The target is a DUF3806 domain-containing protein from Corynebacterium, possibly a single domain of the full protein. Its binding site is largely helical, bordered by loops and strands, and the binder is a nanobody. Every structure and every effect on binding described here comes from a computer model's prediction and assessment of the interface, not from measurement.

Target sequence: MNTDNPADTQDIRPLTDEEQGWIDQNWQIASGQGMTKDTDSLTLGYQAARGKWELAPADDRPRAEHSVVGLGALIGQYICNFTDFEWGVRGEGSSAQWVLTNPDGEIIEPMQRMAELWSGSMKKTVGGYVDEVLEKYSGER

Starting nanobody: QVQLQESGGGLVQPGGSLRLSCAASGTISKLYTAGWYRQAPGKERELVASILSISSTDYAESVEGRFTISRDNVKNTLYLQMNSLKPEDTAMYYCRDESTSSWGQGTQVTVSS

Structure prediction before any mutation:
Amino acid sequence: MNTDNPADTQDIRPLTDEEQGWIDQNWQIASGQGMTKDTDSLTLGYQAARGKWELAPADDRPRAEHSVVGLGALIGQYICNFTDFEWGVRGEGSSAQWVLTNPDGEIIEPMQRMAELWSGSMKKTVGGYVDEVLEKYSGER
Amino acid sequence: QVQLQESGGGLVQPGGSLRLSCAASGTISKLYTAGWYRQAPGKERELVASILSISSTDYAESVEGRFTISRDNVKNTLYLQMNSLKPEDTAMYYCRDESTSSWGQGTQVTVSS
């Protein structure tokens, strides 16, 4: 039985210091690459990272899942910076999921959204997706 | 820049155990997203085990149940506990920091009767 999105917010805990450190590391790497300036920069940085991944020799190419999780952390943090969403973790152990939640109990799953962007099942640019989220949930910053 | 140093390899009999260590140093050295890979002679390097995020792990089917990846954030070290070793586990084992795409130099594991 699947539960409704609002019903699952009670299982969400704040990040630990270690988890926050991982989010911060992803942000600092992306920021050093110029990816975090605006949503156009997110799109261009995604395209550059994707291109490097596709061109990497097979013995130096990470599994796509590593890229998806890291880019998911990036867009998730971008959303947090411009909305009242905050990071949380739903579940424990190997089934734990990184989520964003806001005071209204709404949930975003940035790693899943990034997987959809990566596979092409979401027909949007990375910046376009983030723009839509920001339009729905925030004012200008 | 991160520097990675593997250790703990060696010669072991079938059914034995080894624990590999990968110590990280440098500016971005927390190994939050990292993994162990292996390469046998004449074969391509393959993923053995990885930490995708702090609590999310992934294993090659051939090692699941026998190998355990873990991380010690105080020591900034990634581990691979290898139990029930088989001759087909013989390979050079490499640590990789996925955040920086950095590889270690490798440590040899040889399983021979």

Numbering runs sequentially along each chain and follows no antibody scheme. At the start, the nanobody's CDR1 loop lies along the target helix bearing E18, W22 and Q25. CDR2 reaches that helix as well as target H66 and W98, while CDR3 and the framework meet the target loop containing D60, P62 and R63. Each candidate is made from the best design so far, the baseline, and compared with it. All substitutions are in the binder.

Problem 1. What happens when S101W puts a tryptophan into CDR3?

Solution. S101W is predicted to strengthen binding and enters the baseline. The serine has no consistent partner, whereas the tryptophan rests against target K52, W53, A56 and P62. Its broad ring probably covers nonpolar surface that a small side chain cannot reach.

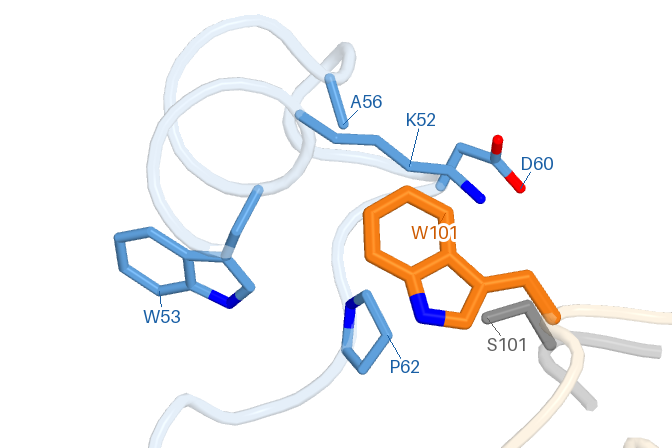
S101W near target K52, W53, A56 and P62, with the old side chain in gray, the new one in orange and target residues in blue. These views use one predicted model apiece and draw its polar contacts as dashes; the text goes by what most predictions agree on, which may be fewer bonds.

Problem 2. How does a candidate combining I28F and Y32R in CDR1 with S55A in CDR2 fare?

Solution. It underperforms badly in silico and is dropped. In the baseline, binder I28 touches target Q28, binder Y32 lies against target G21, W22 and Q25, and binder S55 only grazes target G93 and A96. The model cannot place the candidate reliably, so there are no new contacts to examine, and this comparison cannot single out one substitution.

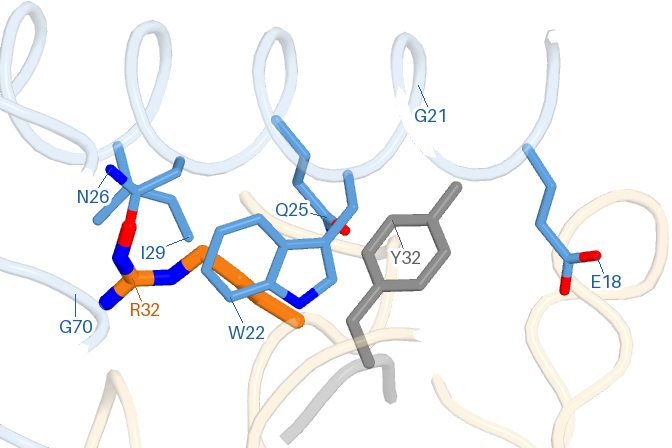
Y32R with target residues including E18, G21, W22 and Q25.

Problem 3. What follows from shrinking CDR1 position 32 with Y32S?

Solution. The Y32S candidate is far less likely to bind, by the model, and the baseline keeps its tyrosine. No dependable bound arrangement emerges. Serine is small and polar, so a reasonable inference is that the patch around target G21, W22 and Q25 needs some nonpolar bulk from this position.

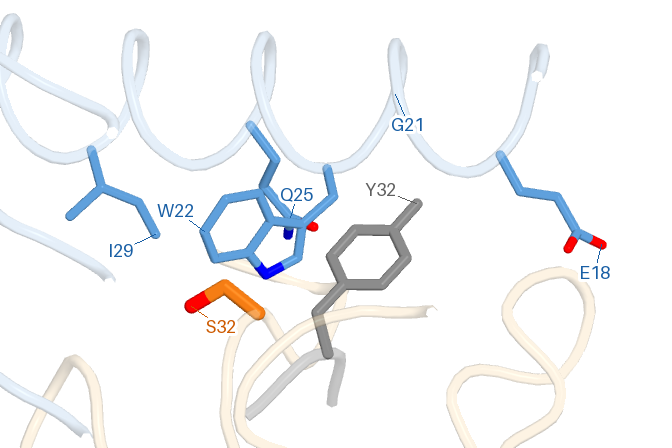
Y32S beside target E18, G21, W22, Q25 and I29.

Problem 4. E98Q removes a negative charge from CDR3 while keeping a similar shape. Does it matter?

Solution. E98Q leaves predicted binding about the same and is not adopted. Glutamate and glutamine both lean on target H66, which suggests that this contact depends more on shape than on charge.

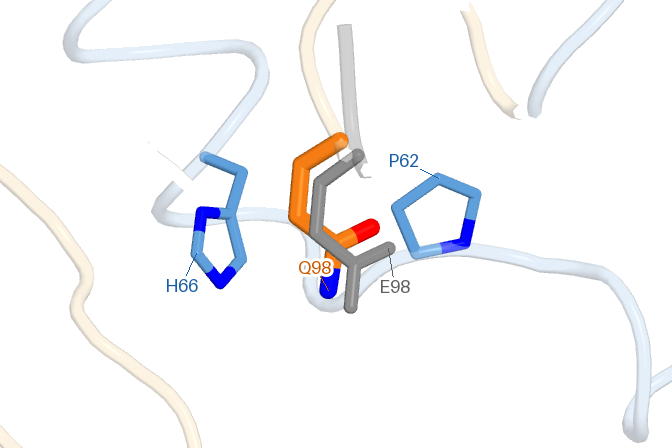
E98Q alongside target P62 and H66.

Problem 5. What is the effect of R96W, which exchanges a positive CDR3 side chain for an aromatic one?

Solution. The candidate is roughly level by the score, so R96 stays. The arginine forms a salt bridge with target D60 and a hydrogen bond to its backbone. Tryptophan sits against target P62 and H66 instead, and the nanobody shifts. Binder Y32 trades target G21 and Q25 for N26, binder T33 gains contact with target V69 and a hydrogen bond to the H66 backbone, and binder D58 loses its salt bridge to target R63. The gains and losses appear to cancel.

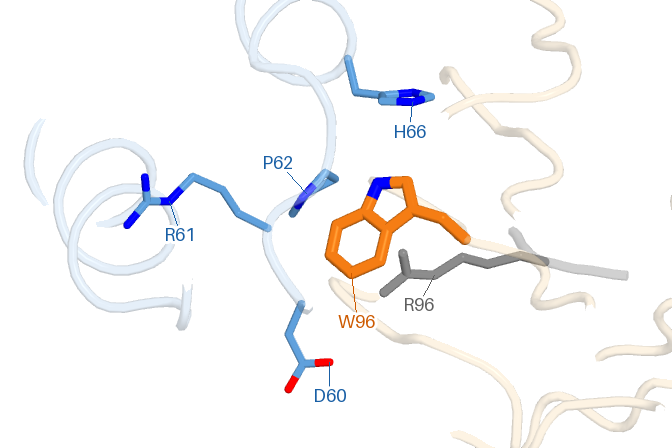
R96W with target D60, R61, P62 and H66.

Problem 6. Suppose L31D and Y32I in CDR1 are combined with R96K in CDR3. What results?

Solution. Together they are predicted to weaken binding greatly, and none is kept. In the baseline, binder L31 has no regular contact, binder Y32 covers target G21, W22 and Q25, and binder R96 holds target D60. The candidate's placement is too uncertain to show what replaces these interactions. Position 32 is a suspect, given Y32S, but either of the other substitutions could contribute.

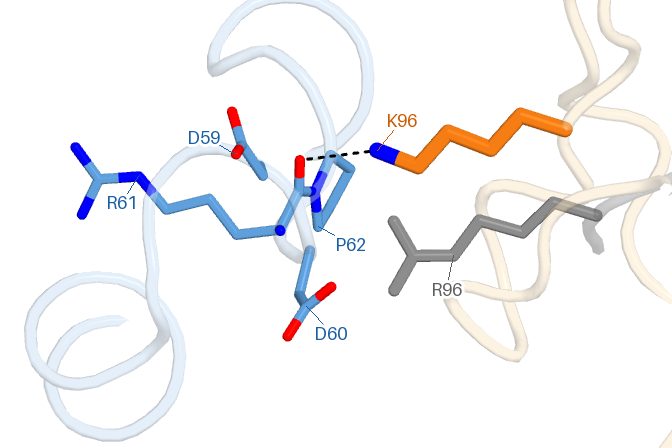
R96K next to target D59, D60, R61 and P62.

Problem 7. How does L52E, an acid in place of a CDR2 leucine, compare with the baseline?

Solution. L52E is inferior by the score and is set aside. Both side chains touch target H66, and glutamate adds a hydrogen bond to it, while binder I54 exchanges target E18 for W98. The contacts alone do not explain the decline. Possibly the new bond fails to repay the cost of drawing a charged group out of water.

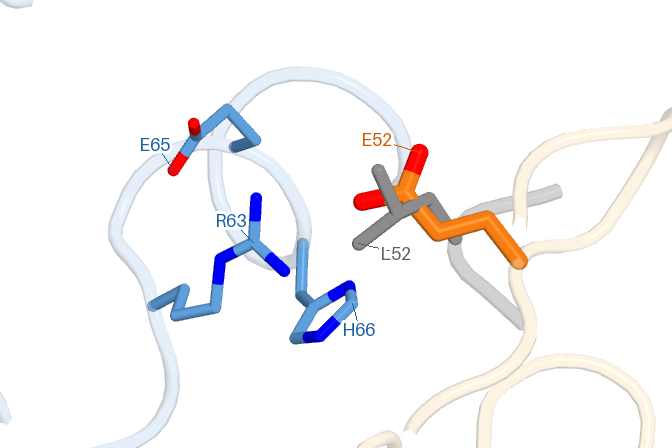
L52E near target R63, E65 and H66.

Problem 8. What does K30T do in CDR1?

Solution. K30T performs about as well as the baseline in silico and is not carried forward. Lysine and threonine each only brush target Q25. Elsewhere, binder I54 leaves target E18 and gains V89, A96 and W98, while binder Y32 loses target G21 and Q25. In this background, the side chain at position 30 seems to matter little.

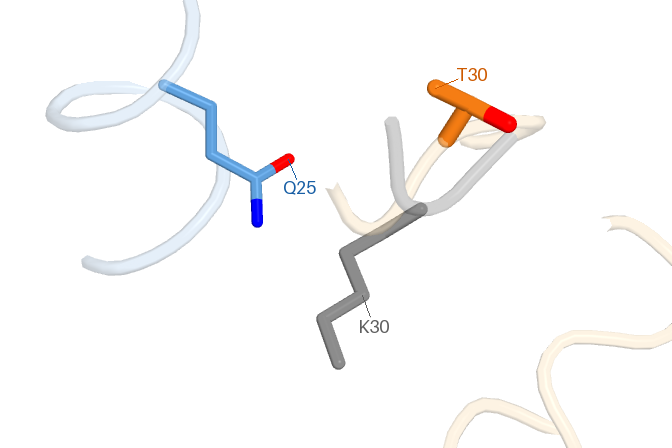
K30T beside target Q25.

Problem 9. What is the outcome of W101T, which places threonine in CDR3?

Solution. W101T is predicted to weaken binding sharply, so the tryptophan remains. Its contacts with target K52, W53, A56 and P62 dwindle to a faint touch on P62. Binder S53 gains packing and a hydrogen bond with target W98, evidently too little to compensate. With both serine and threonine trailing tryptophan, a large surface seems to be what this position needs.

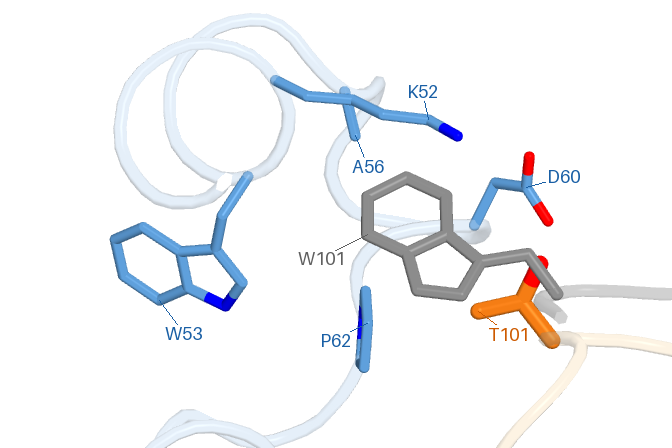
W101T with target K52, W53, A56, D60 and P62.

Problem 10. S99Q lengthens a polar side chain in CDR3. How does the model respond?

Solution. By the model, the S99Q candidate is more likely to bind, and it becomes the baseline. Serine scarcely reaches target I29, whereas glutamine lies against target Q25 and I29 and hydrogen bonds to Q25. The extra length probably brings its amide within reach of the helix.

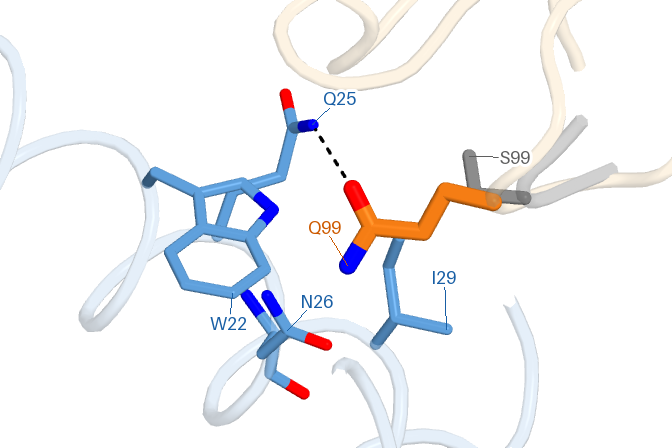
S99Q facing target W22, Q25, N26 and I29.

Problem 11. What happens when Y32R is made on its own?

Solution. Y32R is far inferior by the score and is discarded. The tyrosine spans target E18, G21, W22 and Q25, but with arginine the model finds no trustworthy arrangement. Although arginine could in principle pair with target E18, the result suggests that a long, charged side chain cannot stand in for nonpolar contact with target W22.

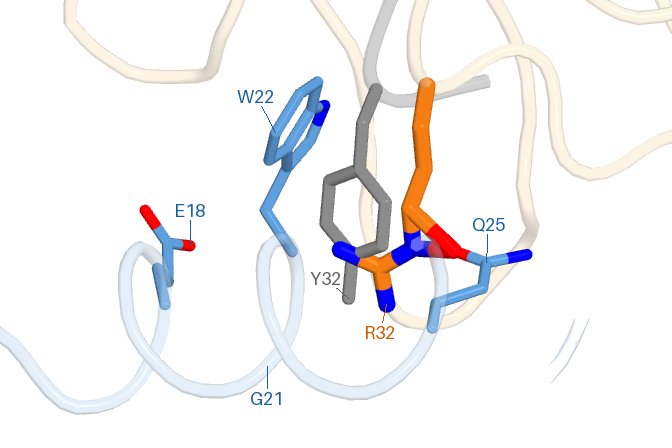
Y32R near target E18, G21, W22 and Q25.

Problem 12. How does introducing proline into CDR2 with S53P affect the design?

Solution. S53P outperforms the baseline in silico and is retained. Both serine and proline touch target W22, while binder T33 loses that partner and binder I54 loses target E18 and W22. These contacts do not account for the gain. Proline restricts the backbone and may steady a useful loop shape, but that is conjecture.

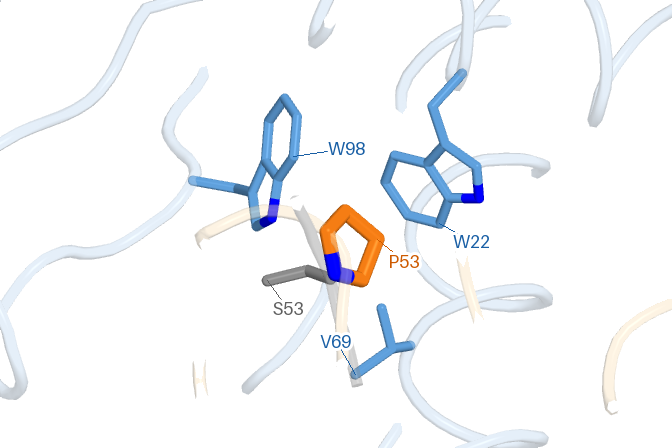
S53P with target W22, V69 and W98.

Problem 13. What comes of R96Q, which makes this CDR3 position neutral but still polar?

Solution. R96Q underperforms in silico, and the baseline is unchanged. Glutamine keeps the hydrogen bond to the backbone of target D60 but cannot form the salt bridge. Binder W103 also loses its hydrogen bond to that aspartate, and binder I28 and L52 part from target Q25 and E65, respectively. New contacts, including a salt bridge from binder R45 to target D60, do not make up the difference. Glutamine may fall short because it offers neither arginine's charge nor tryptophan's broad surface.

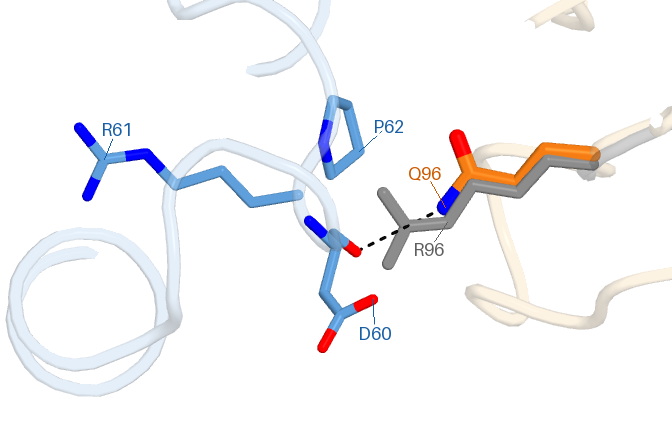
R96Q beside target D60, R61 and P62.

Problem 14. T33S removes a methyl group from CDR1. What is the consequence?

Solution. T33S is superior by the score and joins the baseline. Threonine only skims target W22 and H66, whereas serine settles against H66. Binder P53 also gains contact with target V69, and binder R96 adds packing against target D60. The smaller side chain may let the surfaces fit more closely.

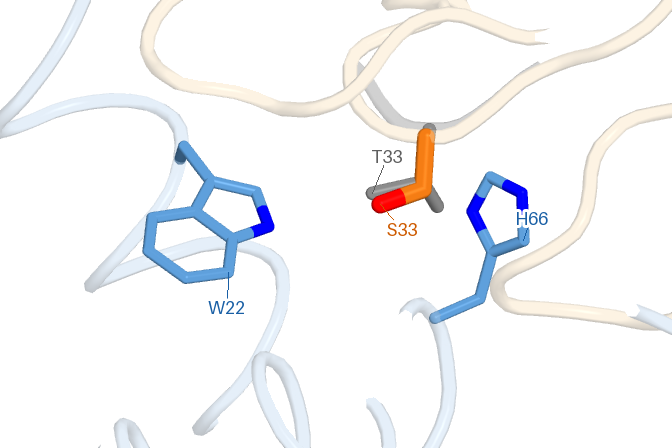
T33S with target W22 and H66.

Problem 15. How do the CDR1 substitutions I28T, S29F and Y32L perform together?

Solution. The combination is predicted to strengthen binding, and all three are kept. Binder position 28 goes from resting on target Q25 and I29 to grazing Q25, while phenylalanine at binder position 29 turns a marginal touch on target Q25 into real packing. Leucine keeps the tyrosine's contact with target W22 but gives up G21 and Q25. Binder K30 now meets target G21 and W22, binder S33 gains target W22, and binder R71 loses its salt bridge to target E18. No single substitution can take the credit, but in this setting position 32 does not have to be aromatic.

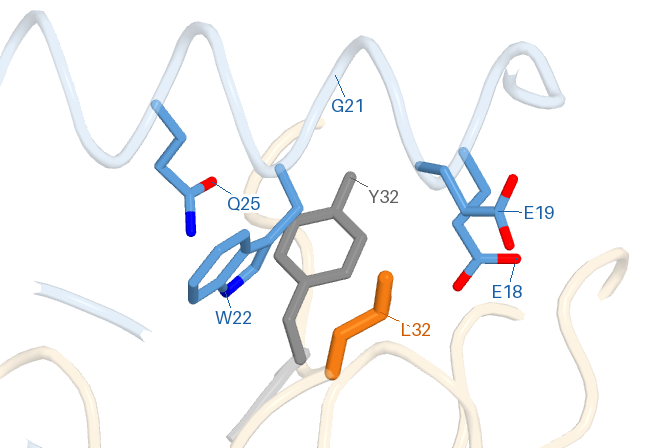
Y32L near target E18, E19, G21, W22 and Q25.

This last candidate is the best overall, carrying I28T, S29F, Y32L, T33S, S53P, S99Q and S101W. It far outperforms the starting nanobody in silico, and its interface is predicted with confidence.

Final nanobody: QVQLQESGGGLVQPGGSLRLSCAASGTTFKLLSAGWYRQAPGKERELVASILPISSTDYAESVEGRFTISRDNVKNTLYLQMNSLKPEDTAMYYCRDEQTWSWGQGTQVTVSS

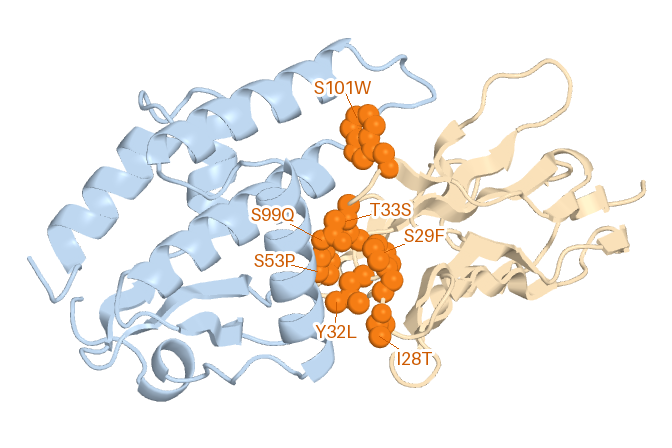
The whole final complex, with the target in pale blue, the binder in pale orange and side chains that differ from the start as orange spheres.

Against this target, the predictions favor a large aromatic side chain at binder position 101, covering target K52, W53, A56 and P62, and a glutamine at binder position 99, which in the final design hydrogen bonds to target Q25 and N26. Target W22 appears to want nonpolar bulk at binder position 32: tyrosine, or leucine alongside the other CDR1 substitutions. Isoleucine there appears only in a poorly performing combination, so hydrophobicity is no guarantee. Around target W22, H66 and V69, the model prefers a small serine at binder position 33, leucine at 52 and proline at 53.

At the target's charged loop, the favored design pairs binder R96 and W103 with target D60, and binder D58 with target R63, although tryptophan at 96 does about as well through other contacts. The binder tolerates K30T and E98Q in the backgrounds tried. The predictions argue against serine or arginine at binder position 32, small polar residues at 101, glutamate at 52 and glutamine at 96.